# An antibody Fv against the FMN-binding protein of Paraclostridium

A tyrosine lay at the centre of the site on this FMN-binding protein, in a short strand preceded by a loop with two adjacent aspartates. The binder was an antibody Fv with a heavy chain (HC) and a light chain (LC), numbered sequentially along each chain rather than by an antibody scheme.

Target sequence: MKNLVGKAKELKIKKIDTSYFSHLDDGIYEGEYTINPVSVKVSLEIKESKIRNIKIISHDKGLGGKAEKITADVIDAQSLDVDVVSGATVSSKCILKSIENALIK

Starting Fv: VH: QVQLQQSGAEVKKPGESLKISCEASGYSFTDHWIGWVRQMPGKGLEWMGIIDPKNSETRYSPPFQGQVTITADRSITTAYLEWSSLKASDTAMYYCARVTGSPDFFSFDPWGQGTLVTVSS VL: DIQMTQSPDSLAVSLGERATINCESSQTLQRYPNQLPAVAWYQQKPGQPPKLLISWAKTLASGVPDRFSGSGSGTSFTLTISSLQAEDVAVYYCQQSYNGRATFGQGTRLEIK

Backbone model:
Amino acid sequence: MKNLVGKAKELKIKKIDTSYFSHLDDGIYEGEYTINPVSVKVSLEIKESKIRNIKIISHDKGLGGKAEKITADVIDAQSLDVDVVSGATVSSKCILKSIENALIK
Amino acid sequence: QVQLQQSGAEVKKPGESLKISCEASGYSFTDHWIGWVRQMPGKGLEWMGIIDPKNSETRYSPPFQGQVTITADRSITTAYLEWSSLKASDTAMYYCARVTGSPDFFSFDPWGQGTLVTVSS
Amino acid sequence: DIQMTQSPDSLAVSLGERATINCESSQTLQRYPNQLPAVAWYQQKPGQPPKLLISWAKTLASGVPDRFSGSGSGTSFTLTISSLQAEDVAVYYCQQSYNGRATFGQGTRLEIK
Repeated sequence: MKNLVGKAKELKIKKIDTSYFSHLDDGIYEGEYTINPVSVKVSLEIKESKIRNIKIISHDKGLGGKAEKITADVIDAQSLDVDVVSGATVSSKCILKSIENALIK
Repeated sequence: QVQLQQSGAEVKKPGESLKISCEASGYSFTDHWIGWVRQMPGKGLEWMGIIDPKNSETRYSPPFQGQVTITADRSITTAYLEWSSLKASDTAMYYCARVTGSPDFFSFDPWGQGTLVTVSS
Repeated sequence: DIQMTQSPDSLAVSLGERATINCESSQTLQRYPNQLPAVAWYQQKPGQPPKLLISWAKTLASGVPDRFSGSGSGTSFTLTISSLQAEDVAVYYCQQSYNGRATFGQGTRLEIK
């Protein structure tokens, strides 16, 4: 693997959804992930077995407006099995992995 | 504007009954549990219990179980705290507060202005 | 029952200086390592009801100045006021609510030195 995009494409995101969320208490969960130099930390609200809100609470080198699509897509789907944003594979994967890390016990 | 308006101060004698009220406004009453907190003169805060106004499910802190009754009336968006027989040791400020979070992991926001209950022999 | 023990019971801090109030629980307040602890901090000024400052150990409540911050995990939690203002004179309480049962700390009285 030679570059950032290649590393991001190889990153596997677990296909978790509401069947998994039903085993989590209501509350605030945090997760982070880094594909150097891109680093993301997220905050998620779980309520009534659903992701109600996702906030990106720290982000190296500006994520831009494309990041909002990933978090919106996850909330809409209630699943991490969503498409990366075209032209933003590294950011998309880093955000998705941060969300996964917030939820995996 | 979320507000909790409590009934006025009470001066009672030991053995008398009392029911104080907490009227909620500015939000959907059944979306949040309501809690009661005691503060004895010069002392800290003590959680008494919470009620789900949707179905009247209650949880009491052990020292208050059987000592008070928490109820709610959805039709007038009001929660109540009731004693069947007051004691001098019930003299305190009583706050109602709206539960935020979930009933299993909660904090209180906002609080009512408080109802001072004085029970003197 | 989960006990919440605050320290100190009282403190005096000069205007503009940092104030730190600690709260320790008798057991861990986290079921999951990535879940924030259900710890709240309240401010109570004389003659007023308590006011929520912090929820989930570190989340600032709406309208609360950013000089207030919360931190901690496991059994140890801290409220920090980065630059004390005159209006911050109050009693401060921590509160846990693990598994639907709440307890408050005994309170910490904050004064201007």

Every structure and binding outcome described here was predicted by computation, and none was measured.

In the starting model, LC CDR-L1 ran beside the target strand from Gly27 to Glu30, which included the central Tyr29. CDR-L2 met the same strand, with LC Trp56 against target Gly27 and Ile28, while HC CDR-H3 approached target Asp25 and Asp26. Each variant was built on the best design so far, called the reference, and compared with it.

## The LC loops and the target strand

LC Y32F/L36I left predicted affinity essentially unchanged. In CDR-L1, LC Tyr32 had hydrogen-bonded to the backbone of target His23 and rested against Asp25, Tyr29 and Lys105. Phenylalanine, lacking the hydroxyl, gave up the His23 bond and the Lys105 contact but touched Leu24. LC Ile36 reproduced the contacts of leucine with target Ile28 and Glu30, including the main-chain hydrogen bond to Ile28. Nearby, LC Gln35 gained a hydrogen bond to target Asp25, while LC Arg31 stopped lying against that residue. The pair appeared tolerated but was not kept.

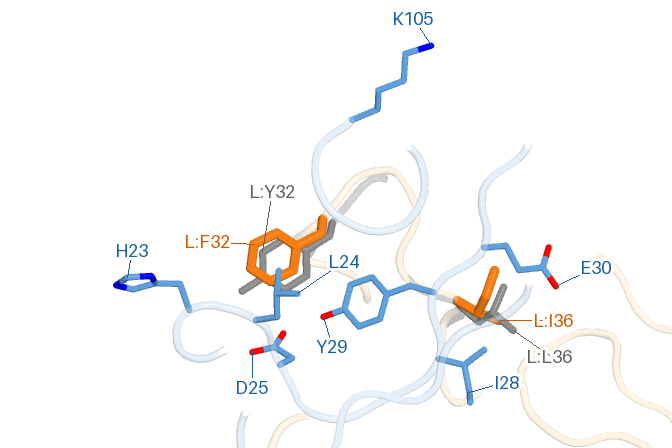
LC Y32F/L36I near target His23, Asp25, Ile28, Tyr29 and Glu30, with old side chains in gray, new ones in orange and target residues in blue. These views use one predicted model apiece and draw its polar contacts as dashes; the description keeps to bonds found in a majority of the models.

The LC K58Y variant was predicted to bind far more weakly. LC Lys58 in CDR-L2 had formed a salt bridge with target Glu30, despite sitting close to the like-charged Lys41. With tyrosine there, no reliable complex emerged. The salt bridge was probably worth more than any relief from repulsion, although the bulky ring may also have fitted poorly.

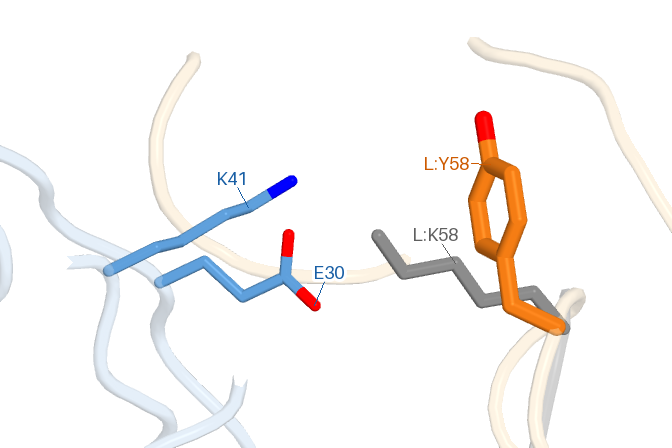
LC K58Y with target Glu30 and Lys41.

With HC G101N/LC Y32L, the modelled interface deteriorated sharply. HC Gly101 in CDR-H3 had only grazed target Lys47, whereas LC Tyr32 had reached His23, Asp25, Tyr29 and Lys105. The variant could not be placed on the target with confidence, and this comparison could not separate the cost of a side chain at the glycine from that of losing the aromatic ring.

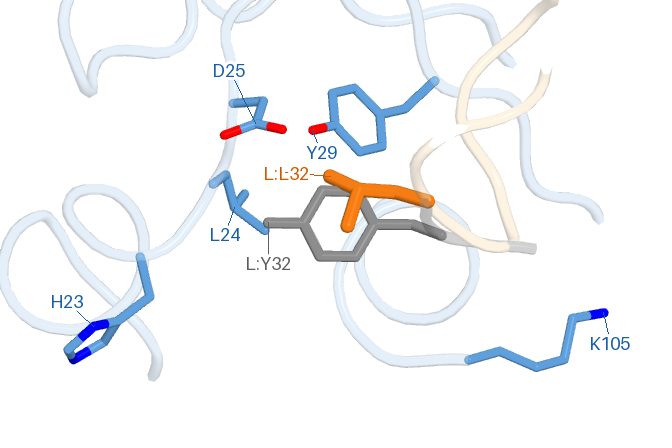
LC Y32L with target His23, Leu24, Asp25, Tyr29 and Lys105.

## CDR-L1 between the acidic loop and the helix

Predicted binding was much weaker for LC Q35G. The glutamine had lain against target Tyr29 and hydrogen-bonded to the backbone of Asp26, spanning strand and loop. The glycine variant had no dependable binding mode. Removing the side chain presumably sacrificed that link and may have made CDR-L1 more flexible.

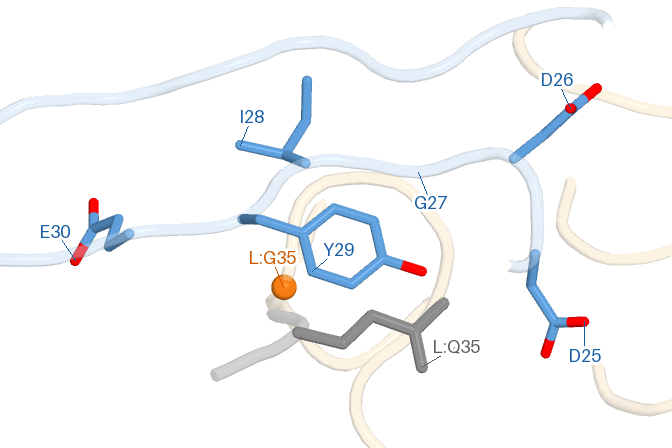
LC Q35G laid onto the earlier design's pose, beside target Asp25 to Glu30.

LC N34R caused a large decrease in predicted affinity. LC Asn34 had paired its main chain with that of target Glu30, hydrogen-bonded to the backbone of Asn101 and Ile104, and touched Ala102 in the helix. A small amide suits such a close approach to backbone. Arginine, for which no convincing arrangement was found, was probably too long for the space.

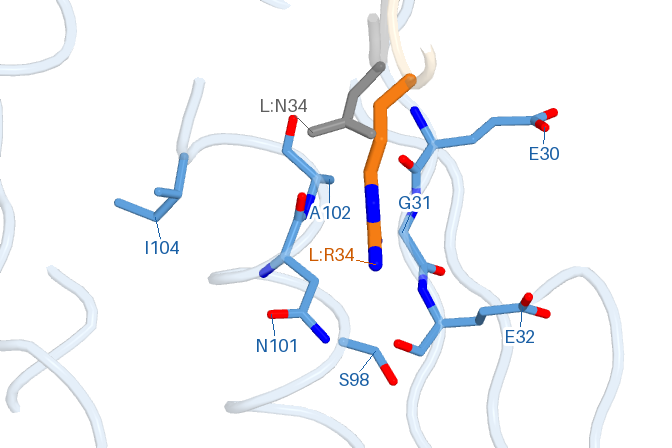
LC N34R laid onto the earlier design's pose, near target Glu30, Asn101, Ala102 and Ile104.

LC R31T was predicted to bind more weakly. The arginine had rested against target Asp25 and formed a salt bridge with it, which short, neutral threonine could not do. Less positive charge near the acidic loop was a plausible cause, but the variant's placement was too uncertain to confirm it.

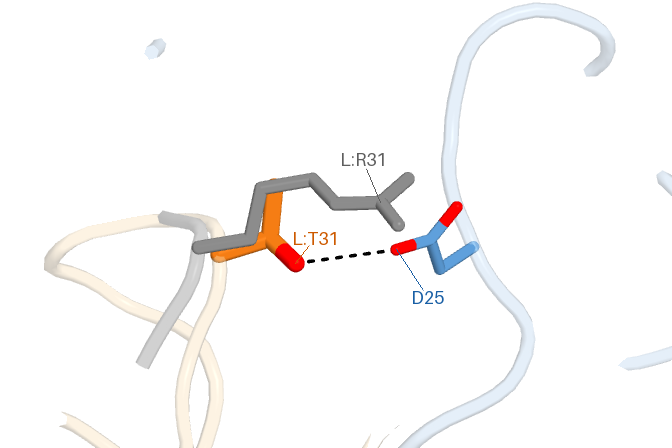
LC R31T with target Asp25.

The modelled interface improved with LC Q35R. Arginine preserved the glutamine's contact with target Tyr29 and its hydrogen bond to the Asp26 backbone, and also reached Asp25. Its length and positive charge probably suited the two aspartates, although no salt bridge was seen. This variant became the reference.

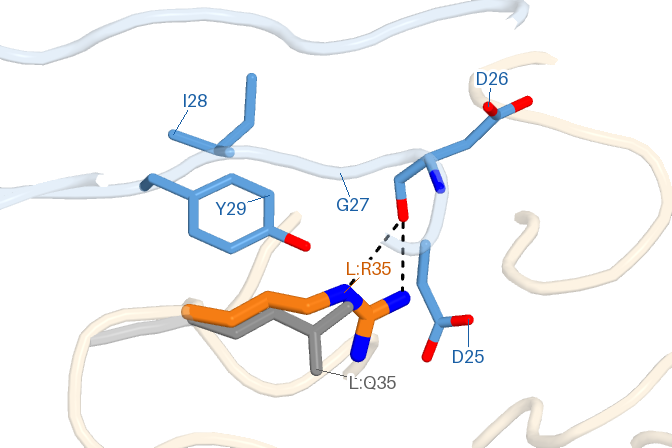
LC Q35R with target Asp25, Asp26, Gly27, Ile28 and Tyr29.

## The HC loops and CDR-L2

HC G101R made predicted binding far weaker. The glycine had been at the very edge of contact with target Lys47, and the arginine variant settled into no trustworthy pose. Both variants with a side chain here had now fared badly, suggesting that CDR-H3 needed glycine's small size or backbone freedom.

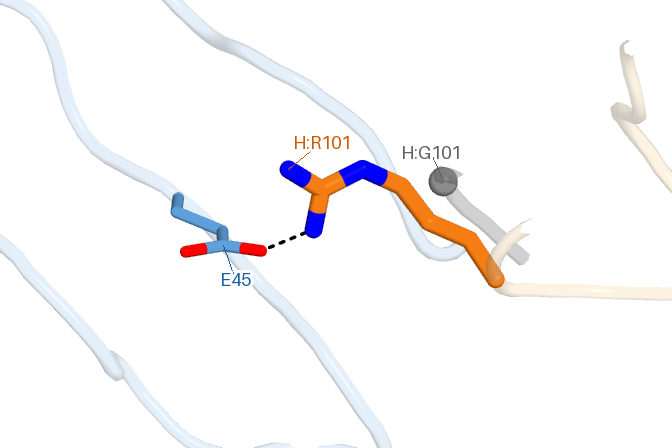
HC G101R with target Glu45.

Predicted affinity fell steeply with HC W33D. HC Trp33 in CDR-H1 had made no persistent contact with the target, and the aspartate variant yielded no credible complex, so contacts did not explain the result. The tryptophan may have supported neighbouring loops, or added negative charge may have been unfavorable near an acidic site.

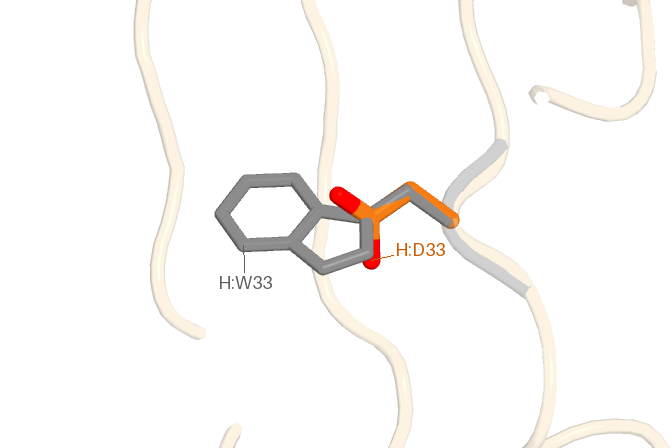
HC W33D laid onto the earlier design's pose, with no target residue close enough to be drawn.

HC F105Y/LC T59I was predicted to bind more tightly. In CDR-H3, tyrosine kept the phenylalanine's contact with target Asp25 and added a hydrogen bond, as its hydroxyl allowed. In CDR-L2, isoleucine met the hydrophobic target Ile28, where threonine had made no lasting contact. Elsewhere, the HC Gly101 backbone gained a hydrogen bond to target Lys47 and LC Arg35 reached Gly27, while LC Asn34 lost its bond to Ile104. Either mutation could have supplied the gain, and both passed into the new reference.

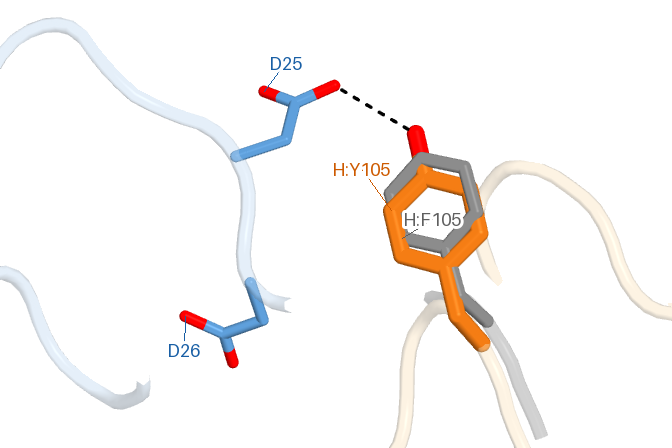
HC F105Y with target Asp25 and Asp26.

## The LC contacts around target Tyr29

The modelled interface deteriorated greatly with LC R35T/I59L. Threonine still touched target Tyr29 but lacked the arginine's Gly27 contact and Asp26 backbone bond. Leucine, like isoleucine, lay against target Ile28. LC Arg31 and Tyr32 also lost close contacts with target Asp25, and Tyr32 left Tyr29, while LC Asn34 gained a bond to the Ala102 backbone. Shortening LC residue 35 was the likelier cause, in line with the glycine variant, though it was not isolated.

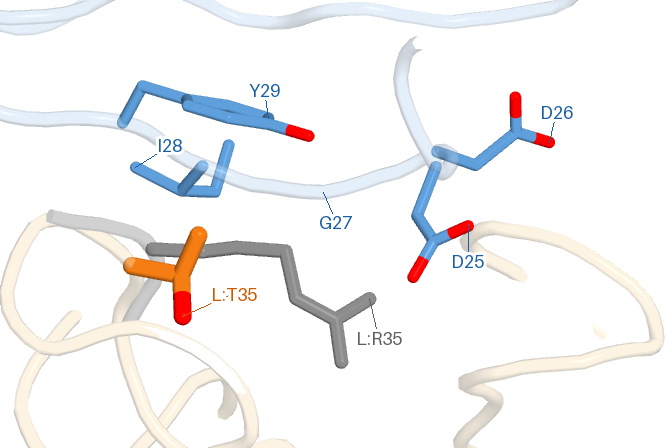
LC R35T with target Asp25, Asp26, Gly27, Ile28 and Tyr29.

For LC N34D, predicted affinity decreased sharply. Aspartate retained the main-chain pairing with target Glu30 and the Ala102 contact, but lost the hydrogen bond to the Asn101 backbone. Contact with target Lys105 shifted to LC Tyr32. Aspartate matches asparagine in size, yet its charged side chain cannot donate a hydrogen bond to a backbone carbonyl. Together with the arginine result, this suggested a need for a compact, neutral donor.

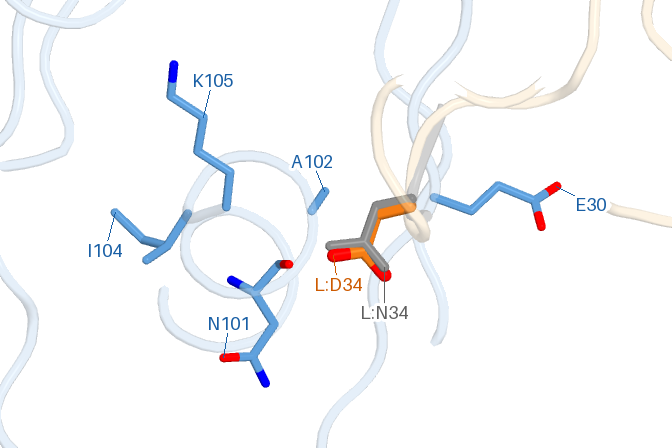
LC N34D with target Glu30, Asn101, Ala102, Ile104 and Lys105.

LC Y32L alone was predicted to bind about as tightly as the reference. Tyrosine had rested against target Asp25 and Tyr29, whereas leucine merely brushed Tyr29. LC Arg31 also ceased to lie against Asp25, and LC Arg35 left Gly27. The ring thus seemed dispensable, pointing to HC G101N as the cause of the earlier double variant's decline, although the background differed. The reference was retained.

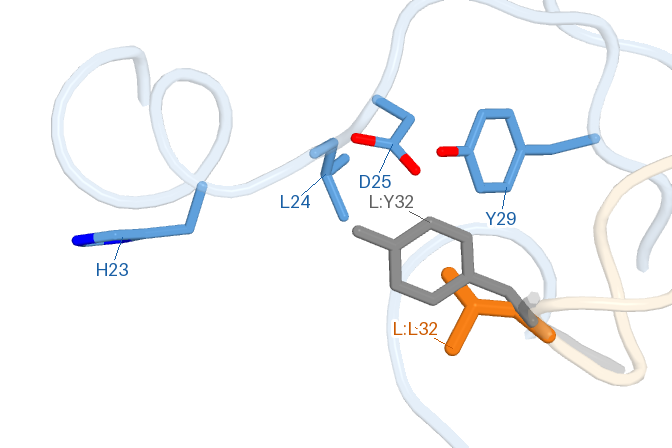
LC Y32L with target His23, Leu24, Asp25 and Tyr29.

Predicted binding was stronger with LC Y32N. Asparagine gave up the tyrosine's contact with target Asp25 and scarcely reached Tyr29. LC Arg31 lost its hold on Asp25, salt bridge included, and LC Arg35 again left Gly27. These losses did not explain the gain. A small polar residue may have suited the loop's shape or exposure better than tyrosine, phenylalanine or leucine. The result also showed that the Arg31 salt bridge was not required in this background. The variant became the reference.

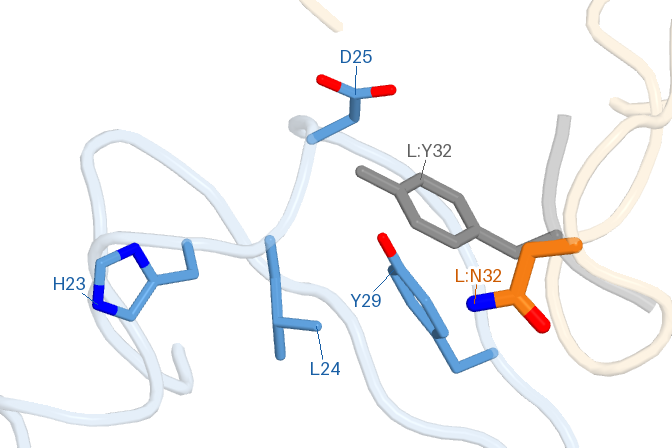
LC Y32N with target His23, Leu24, Asp25 and Tyr29.

## The tip of CDR-H3

HC P103K made little difference to predicted affinity. Neither proline nor lysine engaged the target consistently, so the new charge apparently found no partner. The mutation was not carried forward.

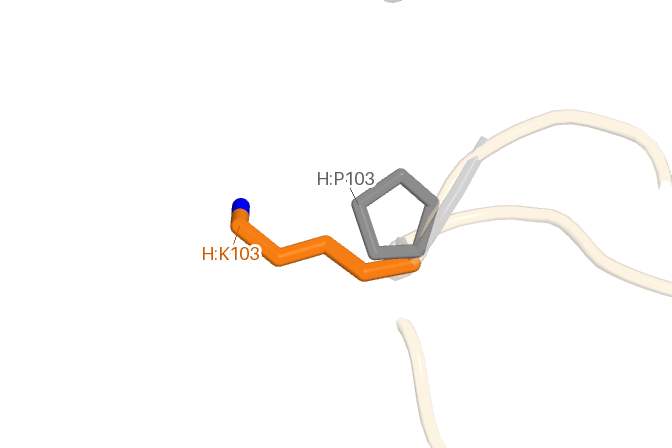
HC P103K, with no target residue close enough to be drawn.

## The resulting interface

The best design combined HC F105Y with LC Y32N/Q35R/T59I. It was predicted to bind far more tightly than the starting Fv, with a confidently modelled interface.

Final Fv: VH: QVQLQQSGAEVKKPGESLKISCEASGYSFTDHWIGWVRQMPGKGLEWMGIIDPKNSETRYSPPFQGQVTITADRSITTAYLEWSSLKASDTAMYYCARVTGSPDYFSFDPWGQGTLVTVSS VL: DIQMTQSPDSLAVSLGERATINCESSQTLQRNPNRLPAVAWYQQKPGQPPKLLISWAKILASGVPDRFSGSGSGTSFTLTISSLQAEDVAVYYCQQSYNGRATFGQGTRLEIK

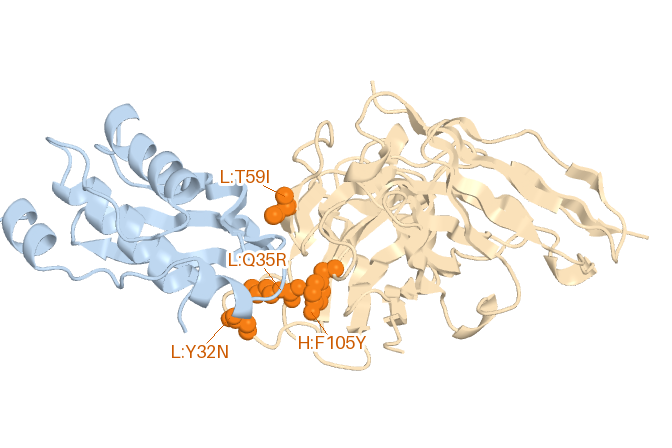
The whole final complex, with the target in pale blue, the binder in pale orange and side chains that differ from the start as orange spheres.

Along the target strand, the predictions favored main-chain pairing of LC Asn34 with Glu30 and of LC Leu36 with Ile28. They also favored a small neutral amide at LC 34 facing the helix, a lysine at LC 58 for target Glu30, and hydrophobic cover of target Ile28 by LC Leu36, Trp56 and Ile59.

At the acidic loop, the preferred side chains were a long, positive hydrogen-bond donor at LC 35, lying against target Tyr29, and hydroxyl groups from HC Ser102 and Tyr105 for target Asp26 and Asp25. HC Tyr105 and LC Ile59 were supported only as a pair. At the periphery, asparagine did best at LC 32 despite making little contact.

The predictions argued against short residues at LC 35, charged ones at LC 34, tyrosine at LC 58 and added side chains at HC Gly101. They also favored leaving HC Trp33 and LC Arg31 in place, even though neither held the target in the final model.